Side-chain replacements in a nanobody against an antirestriction protein

An aspartate ends the chain of the target, an antirestriction protein from Pseudomonadota, placing a side-chain carboxylate beside the terminal one. Every structure and outcome here comes from computation, not experiment.

Target: MSNINVETEYPIITVQRVEDDKRMDFLPSALGADYLYGERLIFSWLRELSNDYQGGYWHYYWLSNGAFYMAPDISSKLRLVWANNFFDGEMSADAAGIVATLYGLNHLSSITHSDMLIERYHGLCQHVGHHPESSLIWRAID

Starting nanobody: DVQLQASGGGSVQAGGSLRLSCVASQNLSDFYILGWYRQVPGSQRERVALIPGDLTLYAGSVEGRFTISRDNAKNSIYLQMNNLKPEDSAVYYCRAKDIWAYWGQGTQVTVSS

Predicted structure:
Amino acid sequence: MSNINVETEYPIITVQRVEDDKRMDFLPSALGADYLYGERLIFSWLRELSNDYQGGYWHYYWLSNGAFYMAPDISSKLRLVWANNFFDGEMSADAAGIVATLYGLNHLSSITHSDMLIERYHGLCQHVGHHPESSLIWRAID
Amino acid sequence: DVQLQASGGGSVQAGGSLRLSCVASQNLSDFYILGWYRQVPGSQRERVALIPGDLTLYAGSVEGRFTISRDNAKNSIYLQMNNLKPEDSAVYYCRAKDIWAYWGQGTQVTVSS
Repeated sequence: MSNINVETEYPIITVQRVEDDKRMDFLPSALGADYLYGERLIFSWLRELSNDYQGGYWHYYWLSNGAFYMAPDISSKLRLVWANNFFDGEMSADAAGIVATLYGLNHLSSITHSDMLIERYHGLCQHVGHHPESSLIWRAID
Repeated sequence: DVQLQASGGGSVQAGGSLRLSCVASQNLSDFYILGWYRQVPGSQRERVALIPGDLTLYAGSVEGRFTISRDNAKNSIYLQMNNLKPEDSAVYYCRAKDIWAYWGQGTQVTVSS
């Protein structure tokens, strides 16, 4: 048994940020044919959920299970409020991006009925289960 | 597709107990969030207890008195309600959520003083 410097494999799902030279391919690959609308939905959901969000640059992330998410490049926490499920809380921009991506995938899936988007929603939820802010994310998307 | 059947409501005196049950038409492992909500006529539906992932979350008004649990073998979600108060009177709804949300039909709980 090799035990020196062996990392635990408790993160089952790895996150890889998409580099600048790969960004043009990301959204069509992640969201499919309706990717322009899908992107706008994700941005619109974060704008709806957070008065702190005023636009800006977003990072794109692939997950090793084939899912994805996007998150704004903001170093401060964002306050999210959603009256429909009584959520009011602060979270990192990474967590807020995951929330917005999940709402956007739900919304786009309801229109397109895409199995790919539904499966990617499921895959992102698996990542939420191991996220440091999982409790906040679960409450926000409930 | 997904059906949730809630039961176990009824009338009790304050201080009493009830156990609500909710049977799902498919495996509970298919859902990411399971929970119980309640609604008094004319008010918004409020969150009572949730099982998101491996966590349990409770409304402050019921913490210490209510316990949410699940039995995967029976596809069932439970809400054990102890030390009931008149303000707990409501229709109680179970909910299961994957990408979509599914609701049970509700079961009435009435707590008399």

Numbering is sequential along each chain, not by antibody convention. The aspartate is target Asp142, and a tryptophan, Trp138, lies nearby. Each candidate carries replacements in the binder and is compared with the parent, the best design so far.

1. Y32F/R95L alters Tyr32 in CDR1, which hydrogen-bonds to the target's His122 backbone and contacts Cys125 and Trp138, and Arg95 in CDR3, which forms a salt bridge with Asp142. The predicted effect is strongly negative, and no reliable complex emerges. Both replacements remove polar groups, so either loss could be responsible.

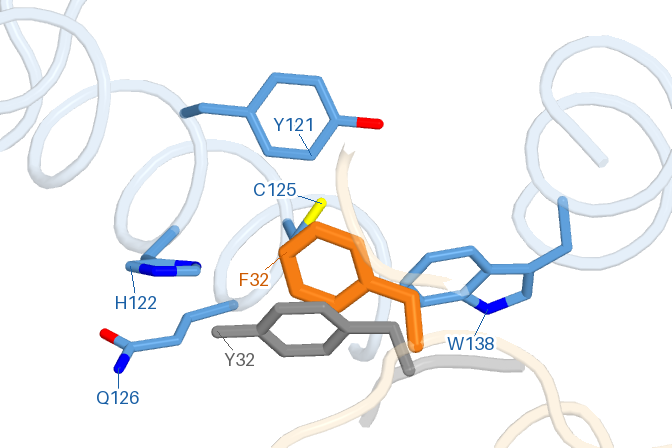
Y32F overlaid on the parent's pose near target His122, Cys125 and Trp138, with the old side chain gray, the new one orange and target residues blue. Dashes in these pictures mark polar contacts in a single prediction; only those that persist from model to model count as bonds in the text.

2. G53S/D98S changes Gly53 in CDR2, which grazes target Trp138, and Asp98 in CDR3, at the fringe of Tyr121 and His122. The pair is computed to be favorable and is kept. Both serines remain peripheral, but binder Ile33 gains contact with Ile141, and binder Ile99 with His122. Removing a negative charge may suit this acidic target.

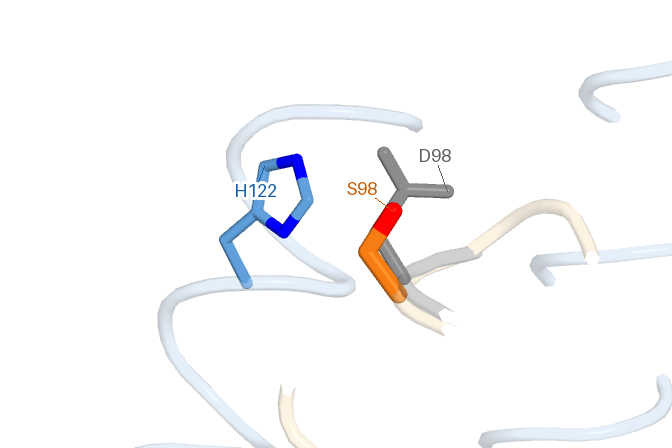
D98S beside target His122.

3. P52M/S53M/I99W replaces two CDR2 residues beside target Trp138, along with CDR3's Ile99, which lies against Asn106, Ile118, Tyr121 and His122. This candidate is computed to be highly unfavorable. Both methionines touch Trp138 and Trp99 reaches Ser109, but binder Trp100 loses Ser109 and Ser110. The added bulk may displace the loop.

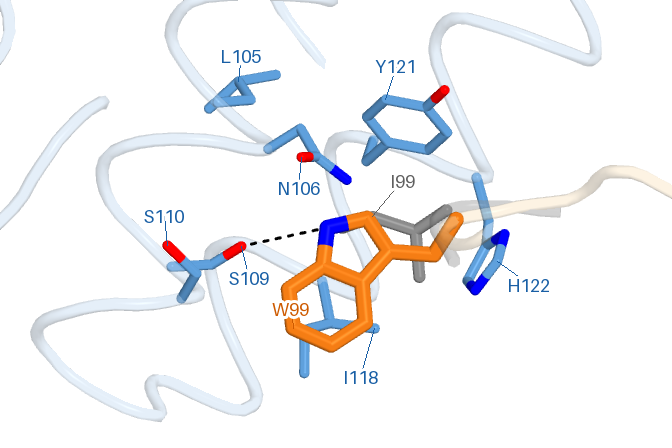
I99W among target Asn106, Ser109, Ile118 and Tyr121.

4. K97H/I99Y exchanges the same isoleucine and Lys97, which hydrogen-bonds to target Tyr121 and touches Asp142. The predicted effect is sharply negative, with no dependable binding geometry. Histidine lacks lysine's reach and steady charge, and tyrosine may crowd the surface that isoleucine fills.

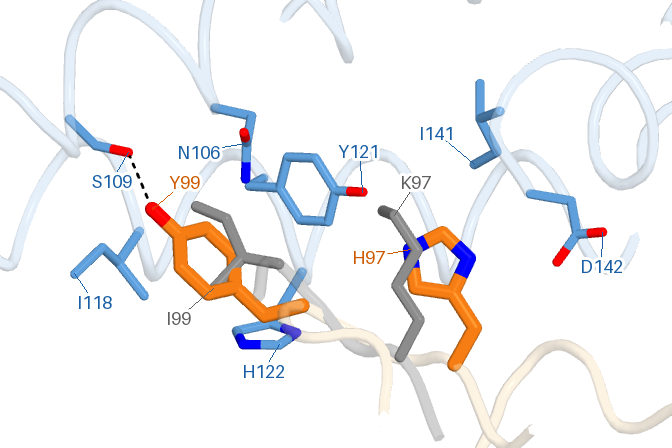
K97H and I99Y near target Asn106, Tyr121 and Asp142.

5. D30K/P52A reverses the charge of CDR1's Asp30, which has no lasting target contact, and replaces Pro52, which rests on target Trp138. The predicted effect is positive, and the candidate becomes the parent. Ala52 still meets Trp138, while Lys30 finds no steady partner. Better overall charge or a less constrained CDR2 could explain the gain.

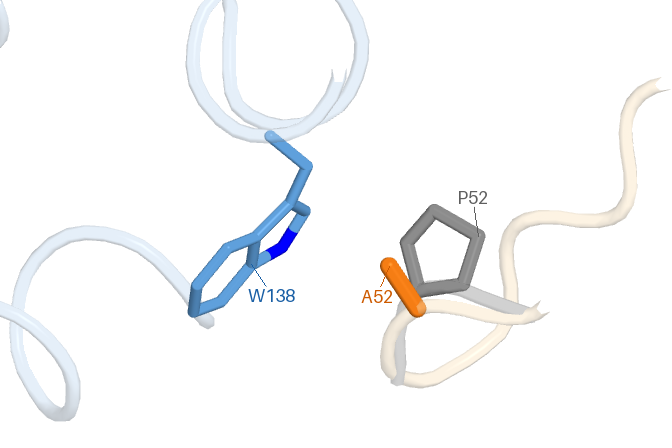
P52A against target Trp138.

6. L28I/L50I/L57I changes three leucines: Leu28 makes no regular target contact, Leu50 brushes Asp142, and Leu57 lies on Arg139. The set is computed to be favorable and is carried forward. The isoleucines behave much like the leucines, while binder Ser53 settles onto Trp138 and Ile33 loses Ile141. These small shifts do not clearly explain the result.

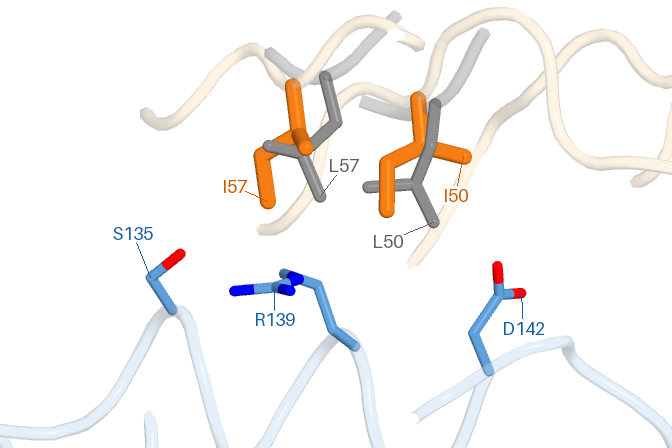
L50I and L57I near target Ser135, Arg139 and Asp142.

7. Y32A/R95E removes the tyrosine that contacts target His122, Cys125 and Trp138, and reverses the charge paired with Asp142. The combination is computed to be very unfavorable, and its placement is uncertain. Glutamate would be expected to repel the acidic terminus, although the lost ring may also matter.

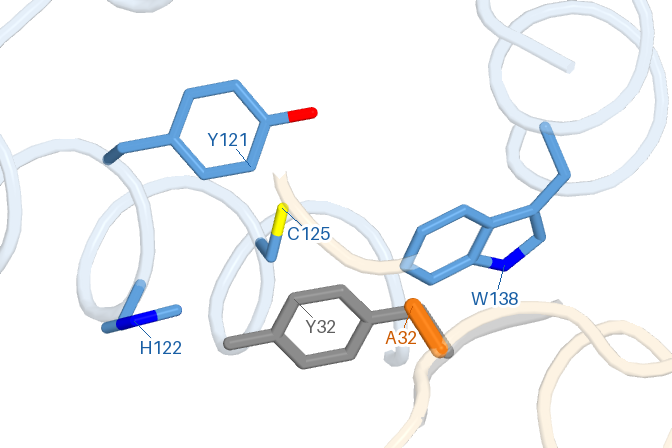
Y32A overlaid on the parent's pose near target His122, Cys125 and Trp138.

8. A52P/I99V restores proline where Ala52 touches target Trp138, and shortens Ile99, which spans Asn106, Ile118, Tyr121 and His122. Here the predicted effect is strongly negative. Val99 keeps the backbone hydrogen bond to Asn106 but packs only against Tyr121. Binder Ser53 loses Trp138 and Leu55 loses Ser135, suggesting that proline may also shift CDR2.

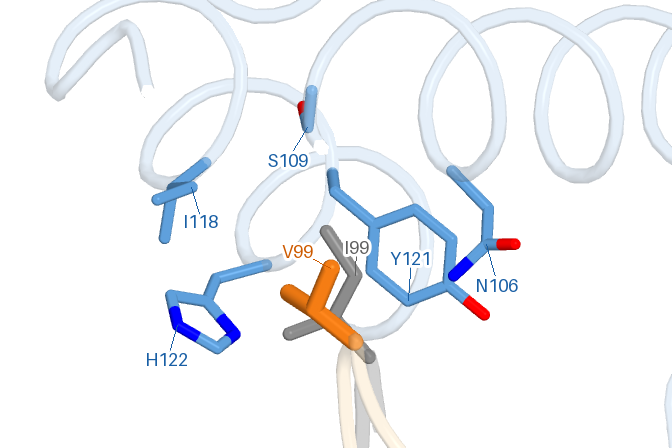
I99V among target Asn106, Ile118, Tyr121 and His122.

9. I50Y/R95H acts on two neighbors of target Asp142: Ile50, which hardly touches it, and Arg95, its ionic partner. The candidate is computed to be markedly unfavorable. Tyr50 only skims Arg139, and His95 offers Asp142 a hydrogen bond in place of the salt bridge, probably a poor exchange beside so much negative charge.

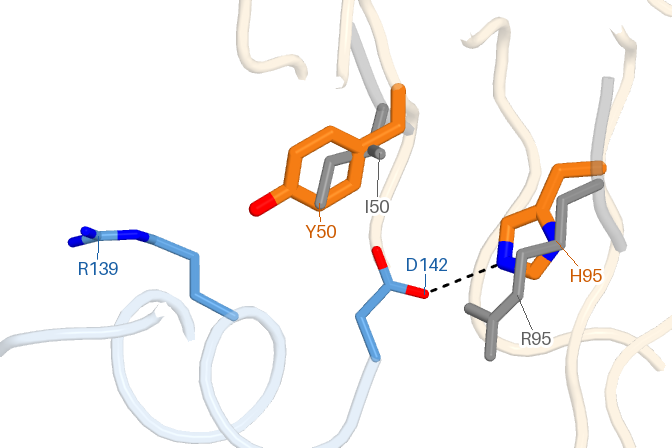
I50Y and R95H near target Arg139 and Asp142.

10. S53K/L55Y enlarges two CDR2 residues, Ser53 on target Trp138 and Leu55 on Ser135. The predicted effect is negative. Lys53 retains Trp138, and Tyr55 hydrogen-bonds to Ser134 while touching Ser135 and Trp138. The richer contacts do not account for the decline.

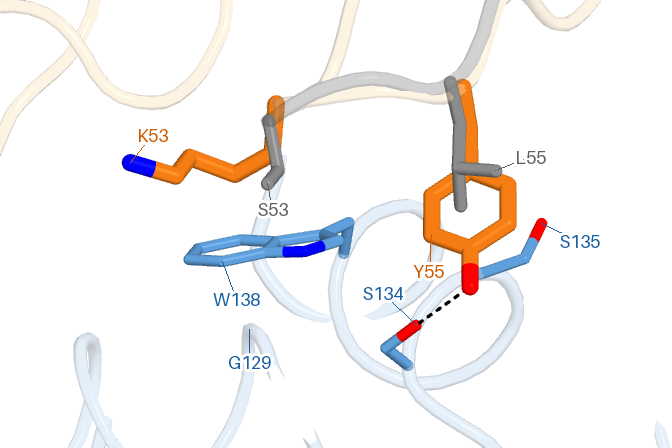
S53K and L55Y beside target Ser134, Ser135 and Trp138.

11. I50K/S53V replaces Ile50, at the edge of target Asp142, and Ser53, against Trp138. These replacements are computed to be strongly unfavorable. Val53 stays on Trp138 and Lys50 forms a salt bridge with Asp142, but the binder's framework Arg47 loses its own bridge, and Ile33 leaves Trp138. The lysine seems to compete with an existing partner.

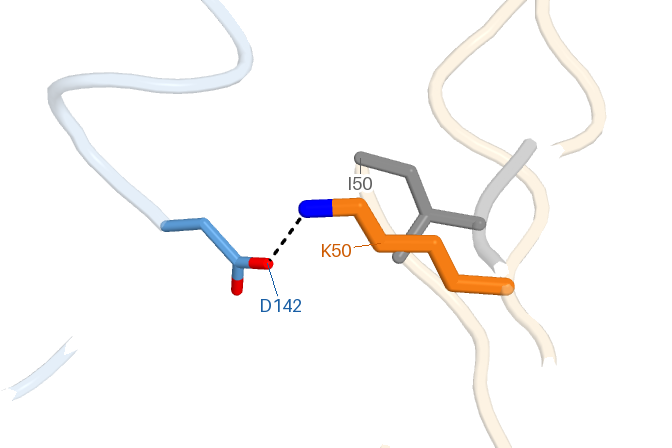
I50K beside target Asp142.

12. I33Q/A52W changes CDR1's Ile33, which contacts target Trp138 and Asp142, and Ala52, also on Trp138. The predicted effect is severely negative, leaving no trustworthy model of the complex. Glutamine makes a nonpolar contact polar, and tryptophan may not fit in alanine's space.

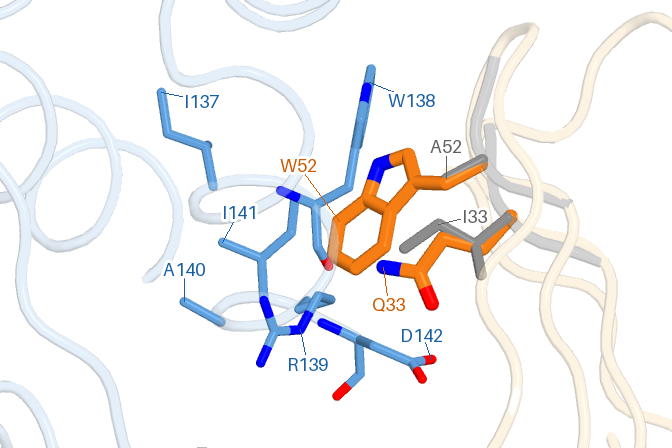
I33Q and A52W overlaid on the parent's pose near target Trp138 and Asp142.

13. S29P/I99V replaces CDR1's Ser29, which has no stable target contact, and again shortens Ile99 beside target Asn106, Ile118, Tyr121 and His122. The pair is computed to be favorable and gives the new parent. Val99 keeps Ile118, Tyr121 and the bond to Asn106. Pro29 makes no steady contact, but may reshape CDR1, since binder Phe31 takes over His122 and Cys125 from Tyr32 and adds Gln126. Comparison with candidate 8 shows that valine's predicted outcome depends on the accompanying replacement.

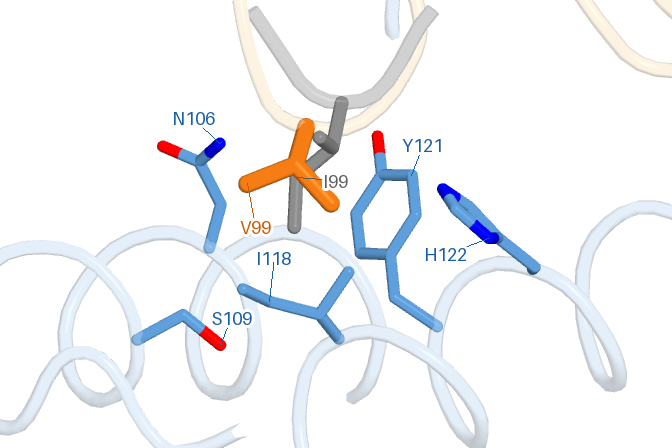
I99V near target Asn106, Ile118 and Tyr121.

14. I50R/V99F enlarges Ile50, now resting on target Asp142, and Val99, on Ile118 and Tyr121. The predicted effect is strongly negative, and no convincing arrangement is found. Arginine may crowd the cations already around Asp142, and phenylalanine may be too bulky for position 99.

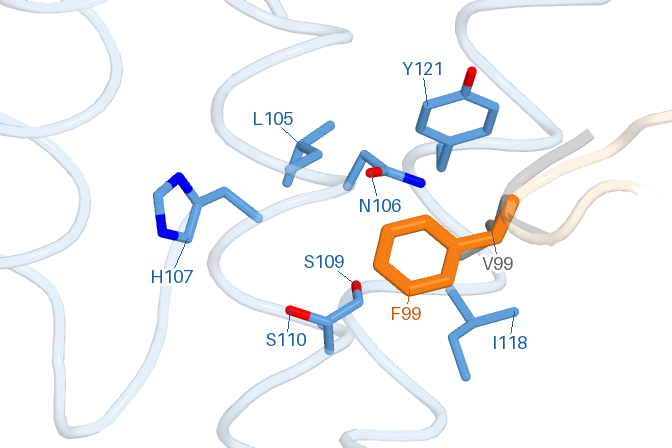
V99F overlaid on the parent's pose near target Asn106, Ile118 and Tyr121.

15. Y32L/V99I changes Tyr32, now only grazing target His122, and Val99, on Ile118 and Tyr121. This candidate is computed to be unfavorable. Leu32 stays marginal, Ile99 adds a backbone hydrogen bond to His122, and binder Lys30 and Ser53 reach Tyr10. However, binder Ser98 loses its hydrogen bonds to Tyr121 and His122, which may outweigh those gains.

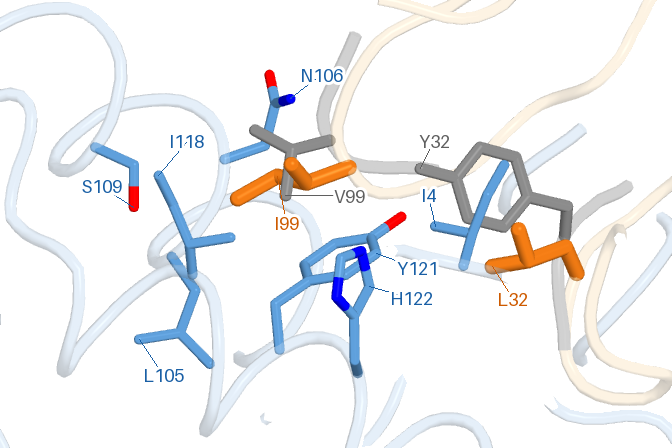
Y32L and V99I near target Asn106, Ile118, Tyr121 and His122.

Candidate 13 is the best design overall, with a confidently modelled interface and predicted binding far better than at the start. It carries L28I/S29P/D30K/L50I/P52A/G53S/L57I/D98S/I99V.

Final nanobody: DVQLQASGGGSVQAGGSLRLSCVASQNIPKFYILGWYRQVPGSQRERVAIIASDLTIYAGSVEGRFTISRDNAKNSIYLQMNNLKPEDSAVYYCRAKSVWAYWGQGTQVTVSS

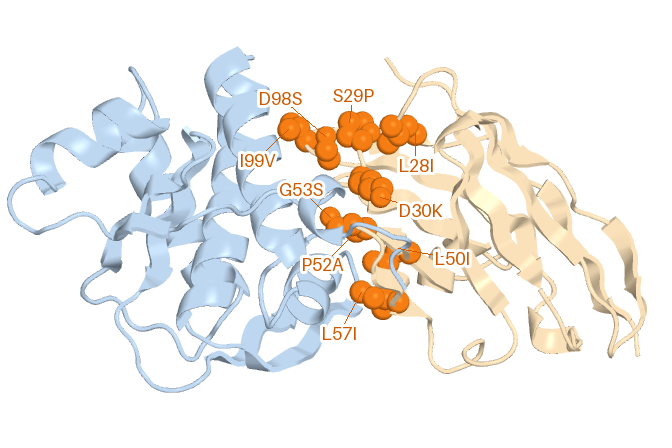
The final complex, with the target pale blue, the binder pale orange and side chains that differ from the start as orange spheres.

Because replacements always came in groups, preferences at single positions are inferences. Around target Asp142, the predictions favor salt bridges from Arg47 and Arg95, a hydrogen bond from Tyr37, and an aliphatic residue at position 50. Target Trp138 suits nonpolar Ile33 and small residues at 52 and 53. Along the target's helical surface, Phe31 covers His122, Cys125 and Gln126, Lys97 and Ser98 hydrogen-bond to Tyr121, and a compact aliphatic residue at 99 meets Ile118 while its backbone bonds to Asn106. At the edge, Lys30 pairs with target Glu9. The predictions discourage replacing Arg95 or Tyr32, adding a cation at 50, and placing bulky residues at 52 or aromatic rings at 99.